# A minibinder against a Roadblock/LAMTOR2 domain

A single histidine stands on a loop beside a methionine-rich helical surface in the target, a Roadblock/LAMTOR2 domain-containing protein from Nitrososphaerota. The binder is a 93-residue miniprotein. Nothing here is measured in a lab: the structures are computed, as is the verdict on each effect.

Target sequence: MNNTLEFDELCDNILDINNNIQSVSIINKHGRPVERKTSDECSSQVTEQKIEMFFMQCVLTISMGRDFDTEFGEIGYVHVDRRNLSMFSFPVFDHIVLVTSKAAMSPITLAKKISTTIKKYKNSQHVGIHSLGEDTLSESPRQEMIQITST

Starting binder: GKEAYRELLNAAEQIEPSVKRPNVSEERLRELKELMSDTFSSIYRLWVKPSPDEESKRFFEELLRRLDGADDKEGQLEVIRLAKSFAERMLAR

That histidine is target H30. Nearby, target M53, M56, L60 and M64 form a hydrophobic stripe, with Q49 and E52 at one end and S63, R66 and D67 at the other. The binder covers it with helices 1 and 2. Each round changes the parent sequence, meaning the best binder so far.

## The hydrophobic stripe and its ends

Round 1. Engagement of the target by the E34D+T39A variant is predicted to intensify. On helix 2, the shorter D34 gives up E34's contact with target H30, while A39 rests on target M56 as threonine did. Binder L32 now reaches target M64. Smaller side chains may let the helix settle onto the stripe, though neither is tested alone. This becomes the parent sequence.

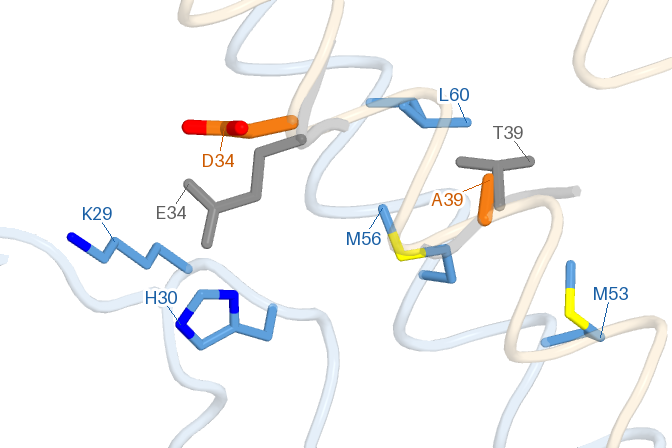
T39A and E34D near target H30, M53, M56 and L60, with old side chains gray, new ones orange and target residues blue. The close-ups each come from a single predicted structure, whose polar contacts are dashed; only those that persist from model to model count as bonds in the text.

Round 2. Predicted change in binding for S18I+W47M: a large decrease. On helix 1, I18 lies against target D67 but cannot hydrogen-bond to it as serine did. On helix 2, M47 keeps target M53 but loses the tryptophan's contact with Q49. Binder Q14 also leaves target L60 and T61. Either change could be responsible, and neither is kept.

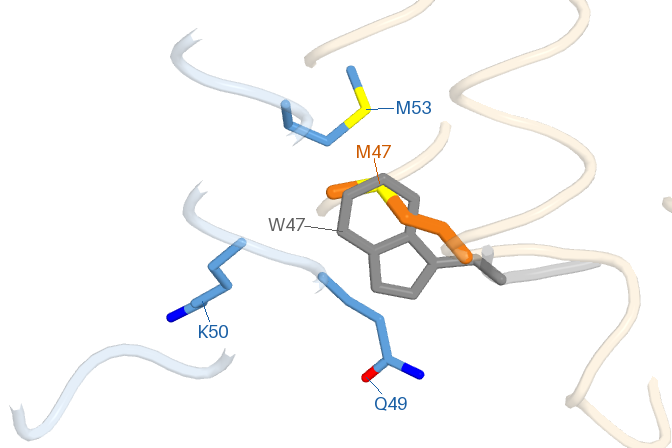
W47M with target Q49, K50 and M53.

Round 3. Once S18G+S42T is introduced, the modelled interaction persists about unaltered. G18 only grazes target M64 and D67, while T42 on helix 2 settles against target M56. The serine's hydrogen bond to D67 therefore looks dispensable, unless T42 compensates. The parent sequence stays.

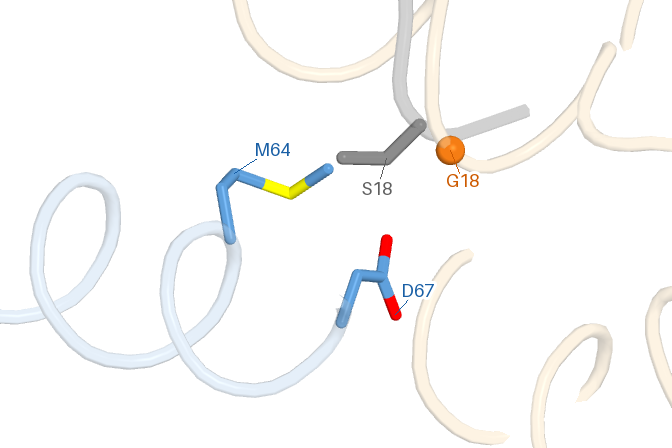
S18G with target M64 and D67.

Round 4. A11L+R21M weakens predicted binding. L11 on helix 1 makes fuller contact with target L60, and M21, in the loop after that helix, still lies against target D67. However, binder E7, Q14 and L32 lose contacts with target M53, T61 and M64, respectively. The leucine may shift the helices, or the acidic D67 may favor a positive neighbor. The pair is dropped.

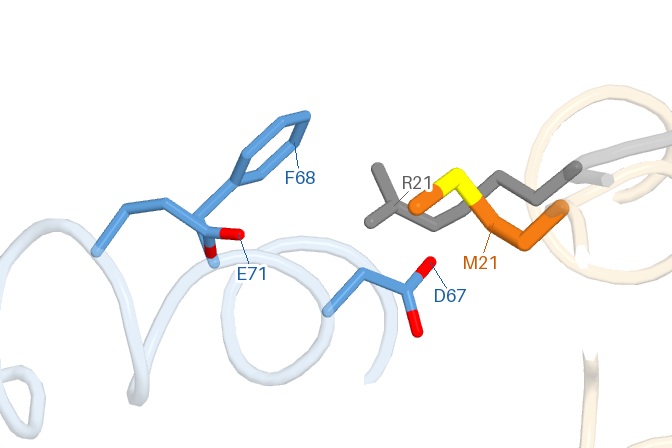
R21M with target D67, F68 and E71.

Round 5. Modelled engagement by the L35V+L46Y variant wanes sharply. Both changes lie on helix 2, where V35 only brushes the target L60 that leucine covered. Y46 gains a hydrogen bond to target E52 but loses M53 and a backbone hydrogen bond to Q49. Binder I43 also leaves target M53, so the large ring may displace this end of the helix. Neither change is kept.

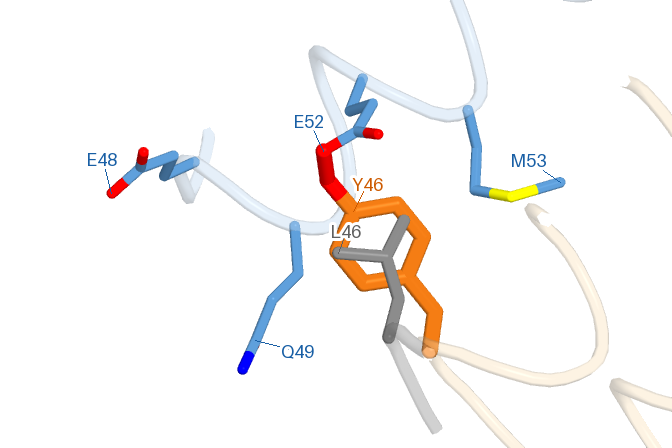
L46Y with target E48, Q49, E52 and M53.

## Around target L60 and S63

Round 6. Predicted change in binding for I15T+L35V: essentially none. T15 on helix 1 keeps target M64 but releases L60, which binder A39 now reaches. This time V35 sits against target L60 and S63. Valine is tolerated here, which points toward L46Y as the likelier problem in round 5. The parent sequence stays.

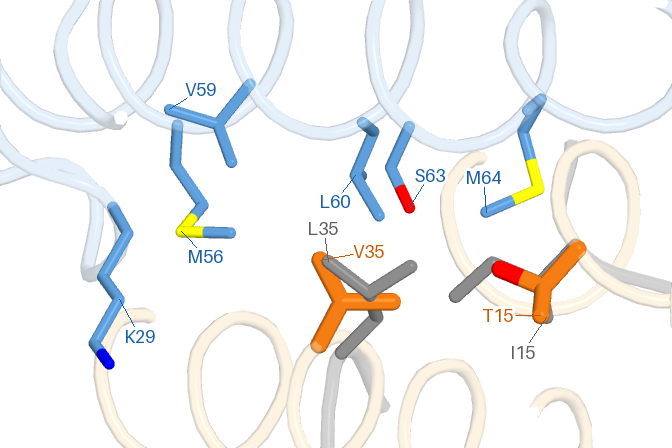
L35V and I15T with target M56, L60, S63 and M64.

Round 7. Once Q14M+L35N is introduced, the predicted interaction strengthens. M14 on helix 1 stays against target L60 and gives up the glutamine's hydrogen bond to T61. N35 also keeps L60, and adds a hydrogen bond to target S63. An amide plausibly suits this boundary, where a hydroxyl borders the hydrophobic stripe. Both changes enter the parent sequence.

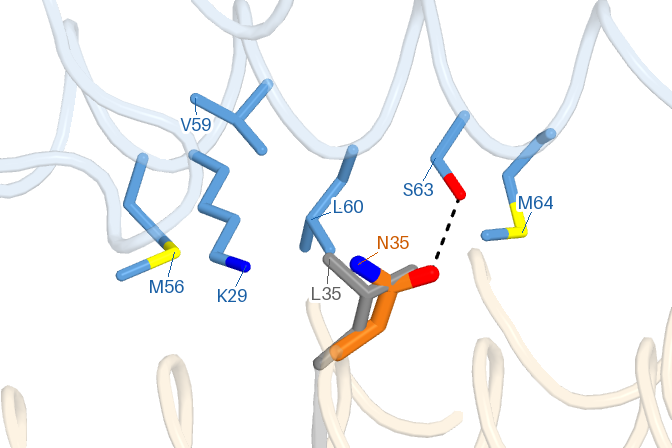
L35N with target M56, V59, L60, S63 and M64.

## The charged rims and the H30 loop

Round 8. E31P+R45Y weakens computed binding. Y45 loses the arginine's salt bridge to target E52 and finds no steady partner. E31 only skimmed target R66, but proline lacks a backbone NH and may distort helix 2. Binder R28, nearby, loses a hydrogen bond to target S63. The two effects cannot be separated, and the pair is dropped.

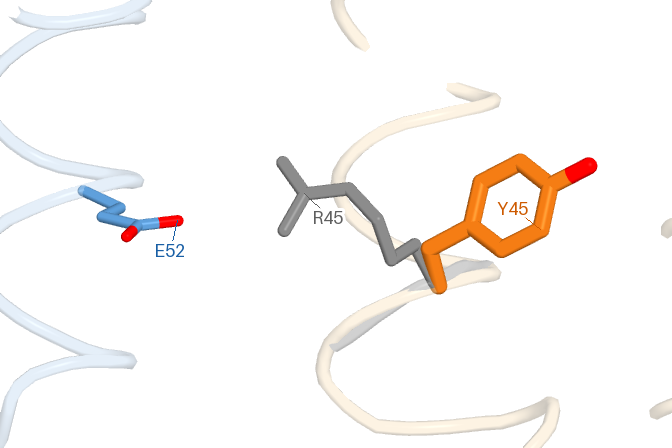
R45Y with target E52.

Round 9. Engagement by the S18I+D38E variant is predicted to fall steeply. In the parent sequence, S18 hydrogen-bonds to target D67, and D38 on helix 2 hydrogen-bonds to target H30 while touching M56. The variant cannot be placed reliably, so its contacts are unknown. I18 appears in a second large loss, hinting that branched bulk fits poorly there, though the longer E38 may contribute. Neither is kept.

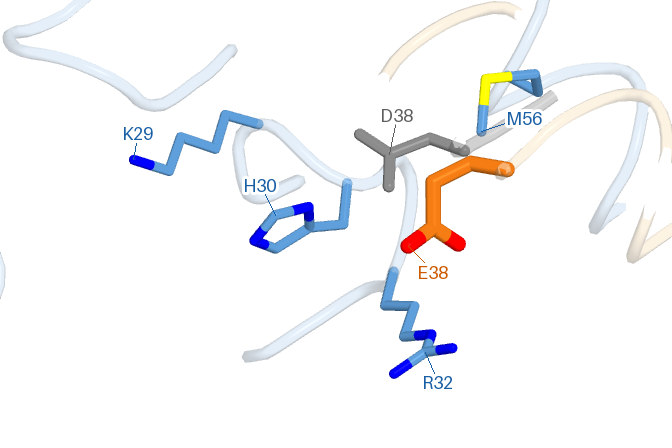
D38E with target K29, H30, R32 and M56.

Round 10. Predicted change in binding for L32F+I43V: about none. On helix 2, F32 takes over the contact with target M64, and V43 takes over that with M53. Flexible methionines can plausibly adapt to hydrophobic partners of different sizes. The parent sequence stays.

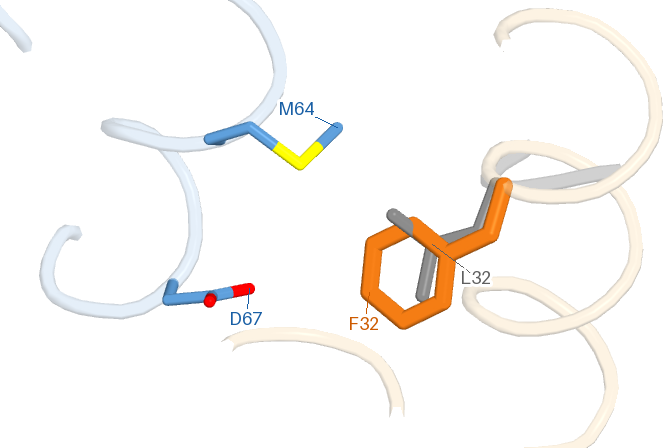
L32F with target M64 and D67.

Round 11. With S42L+L46H introduced, the modelled interaction remains much the same. L42 covers target E52, M53 and M56, where serine made only glancing contact. H46 leaves M53 but hydrogen-bonds to E52 and, unlike Y46, keeps the backbone hydrogen bond to target Q49. Binder R45 loses its salt bridge to E52, so that bridge seems replaceable. The pair is not adopted.

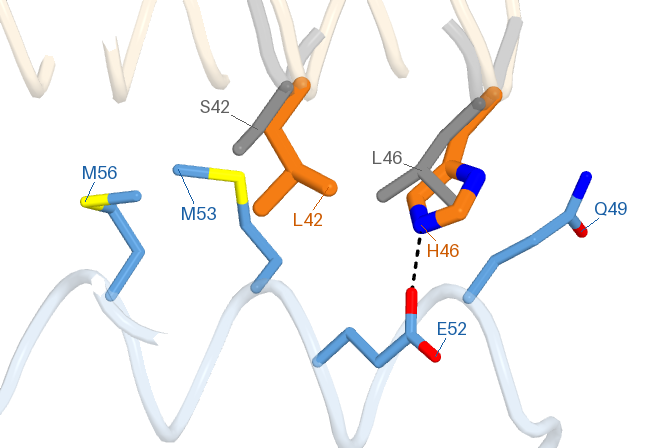
L46H and S42L with target Q49, E52, M53 and M56.

Round 12. R21F+D38A weakens predicted binding. F21 touches target F68 as well as D67, but carries no positive charge. A38 still meets target H30 and M56, without the aspartate's hydrogen bond to the histidine. The added aromatic contact apparently cannot make up for the polar groups removed, and the pair is dropped.

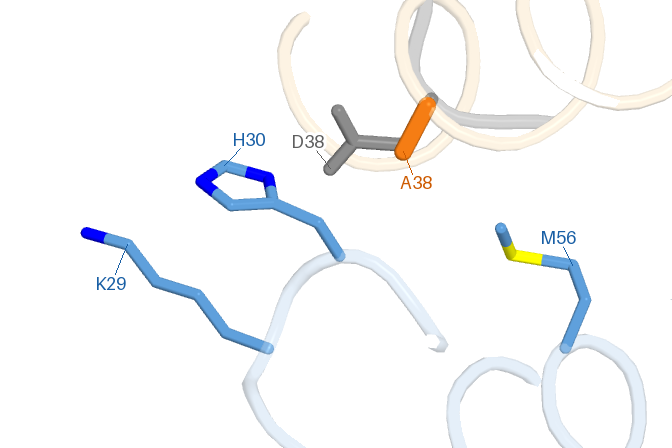
D38A with target K29, H30 and M56.

Round 13. Computed engagement by the R21H+R28Q variant wanes sharply. In the parent sequence, R28 on helix 2 forms a salt bridge with target D67 and hydrogen-bonds to both the backbone and side chain of S63. The variant has no dependable modelled position. Removing both arginines beside D67 may leave this end unanchored. Neither change is kept.

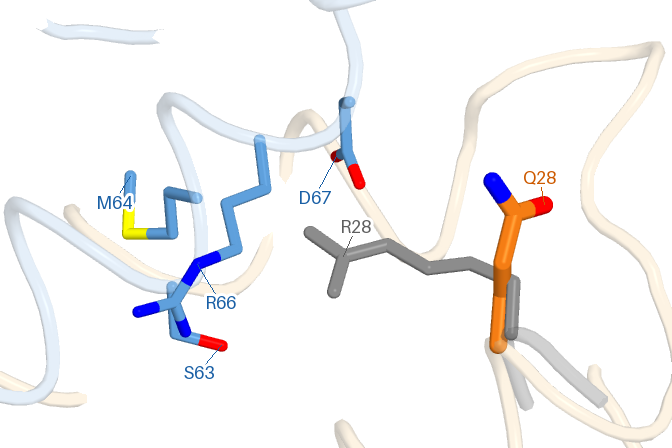
R28Q with target S63, M64, R66 and D67.

## Along both binder helices

Round 14. Predicted change in binding for N35Y+W47Q: a decrease. Y35 still hydrogen-bonds to target S63 but trades L60 for V59 and M64, and binder R28 loses a hydrogen bond to S63. Q47 keeps target Q49 and loses M53. The tyrosine may be too large, or M53 may need the tryptophan's broad ring. The pair is dropped.

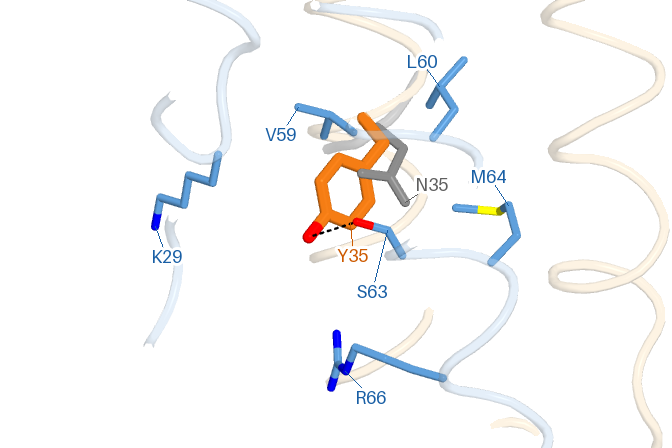
N35Y with target V59, L60, S63 and M64.

Round 15. Once E7F+D72N is introduced, the predicted interaction persists largely unaltered. F7 on helix 1 leans on target M53 as glutamate did, and binder W47 picks up target K50. Loop position 72 has no steady target contact in either form. A more hydrophobic residue at 7 brings no evident benefit, and the parent sequence stays.

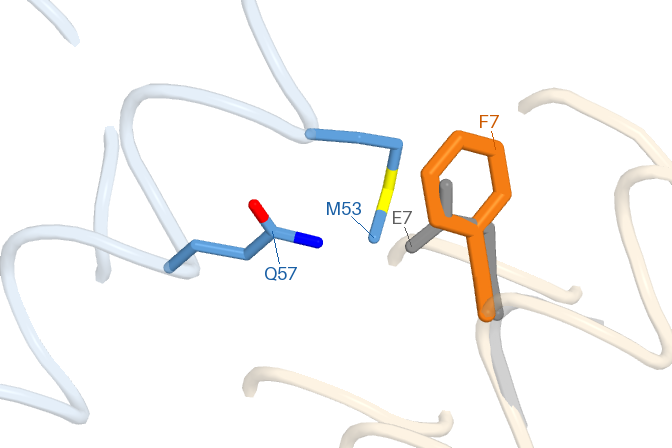
E7F with target M53 and Q57.

Round 16. M14Q+S42N leaves modelled binding about unchanged. Q14 keeps target L60 and recovers its hydrogen bond to T61, while N42 reaches the backbone of target H30 with a new hydrogen bond. Reversing Q14M at no apparent cost suggests that L35N mattered more in round 7, although N42 could mask a loss. The pair is not adopted.

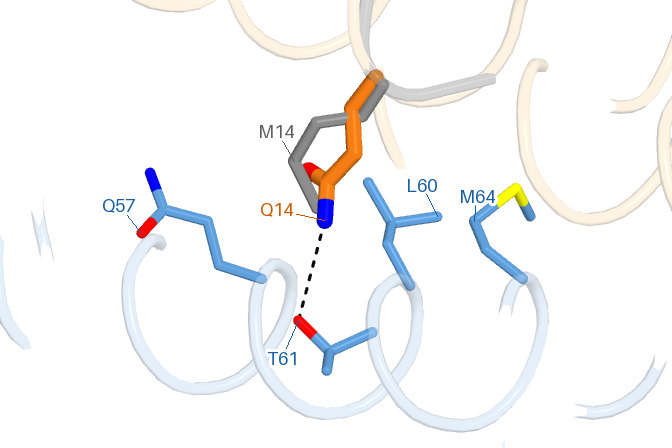
M14Q with target Q57, L60, T61 and M64.

Round 17. Engagement by the M14W+R28T variant is predicted to drop steeply. No trustworthy arrangement emerges, so there are no new contacts to read. Threonine cannot reproduce the arginine's salt bridge to target D67, echoing round 13, and tryptophan may also crowd target L60. Neither change is kept.

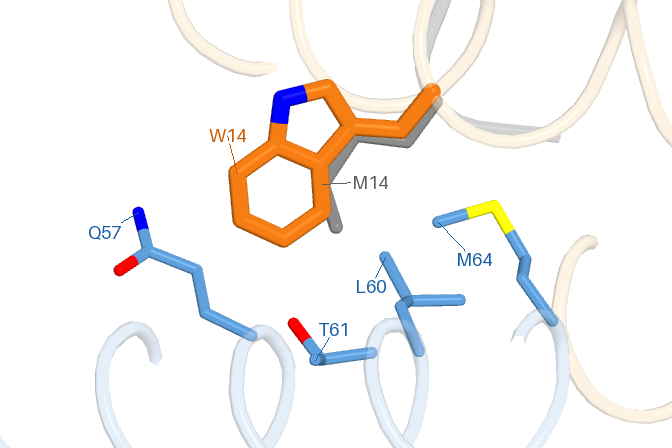
M14W with target Q57, L60, T61 and M64.

Round 18. Predicted change in binding for E7L+R21Q: a decrease. L7 keeps the contact with target M53, but Q21 scarcely reaches target D67, and binder L46 slips off M53. Since position 7 tolerated phenylalanine, losing R21 is the likelier cause, though it is not isolated. The pair is dropped.

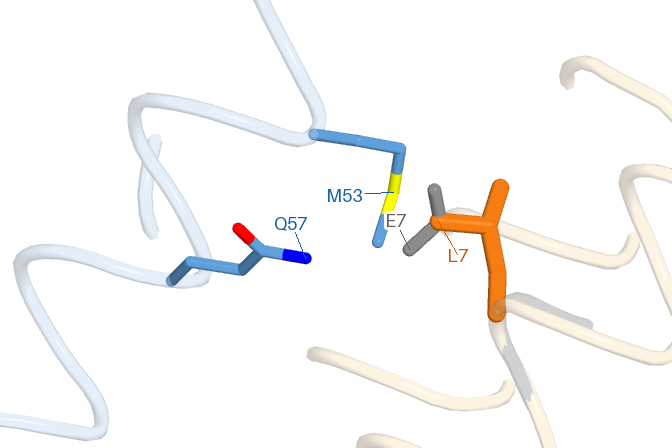
E7L with target M53 and Q57.

## The whole interface

The best design comes from round 7 and carries Q14M+E34D+L35N+T39A. Its interface is modelled with confidence, and it is predicted to bind better than the starting binder.

Final binder: GKEAYRELLNAAEMIEPSVKRPNVSEERLRELKDNMSDAFSSIYRLWVKPSPDEESKRFFEELLRRLDGADDKEGQLEVIRLAKSFAERMLAR

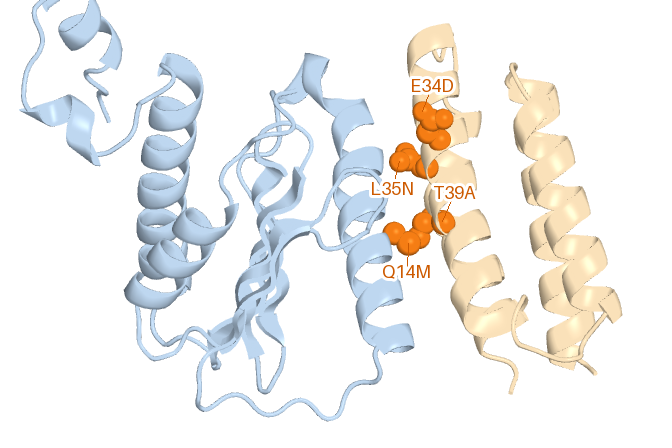
The final complex, with the target pale blue, the binder pale orange and side chains that differ from the start as orange spheres.

Because every round pairs two changes, preferences at single positions remain inferences. The predictions favor nonpolar cover over the target's stripe: binder M14 and I15 on L60, L32 on M64, a small A39 on M56, and I43, L46 and W47 on M53. Binder positions 7, 15, 32, 42 and 43 tolerate some variation, but extra hydrophobic contact brings no clear gain.

At the edges, the predictions favor matched polar groups: binder N35 beside target S63, D38 at target H30, and arginines at 21 and 28 beside target D67. Every variant lacking either arginine is predicted to bind more weakly, and both that lack R28 lose a reliable placement. The predictions also argue against replacing D38 or W47, and against isoleucine at 18, proline at 31, tryptophan at 14 and tyrosine at 35 or 46.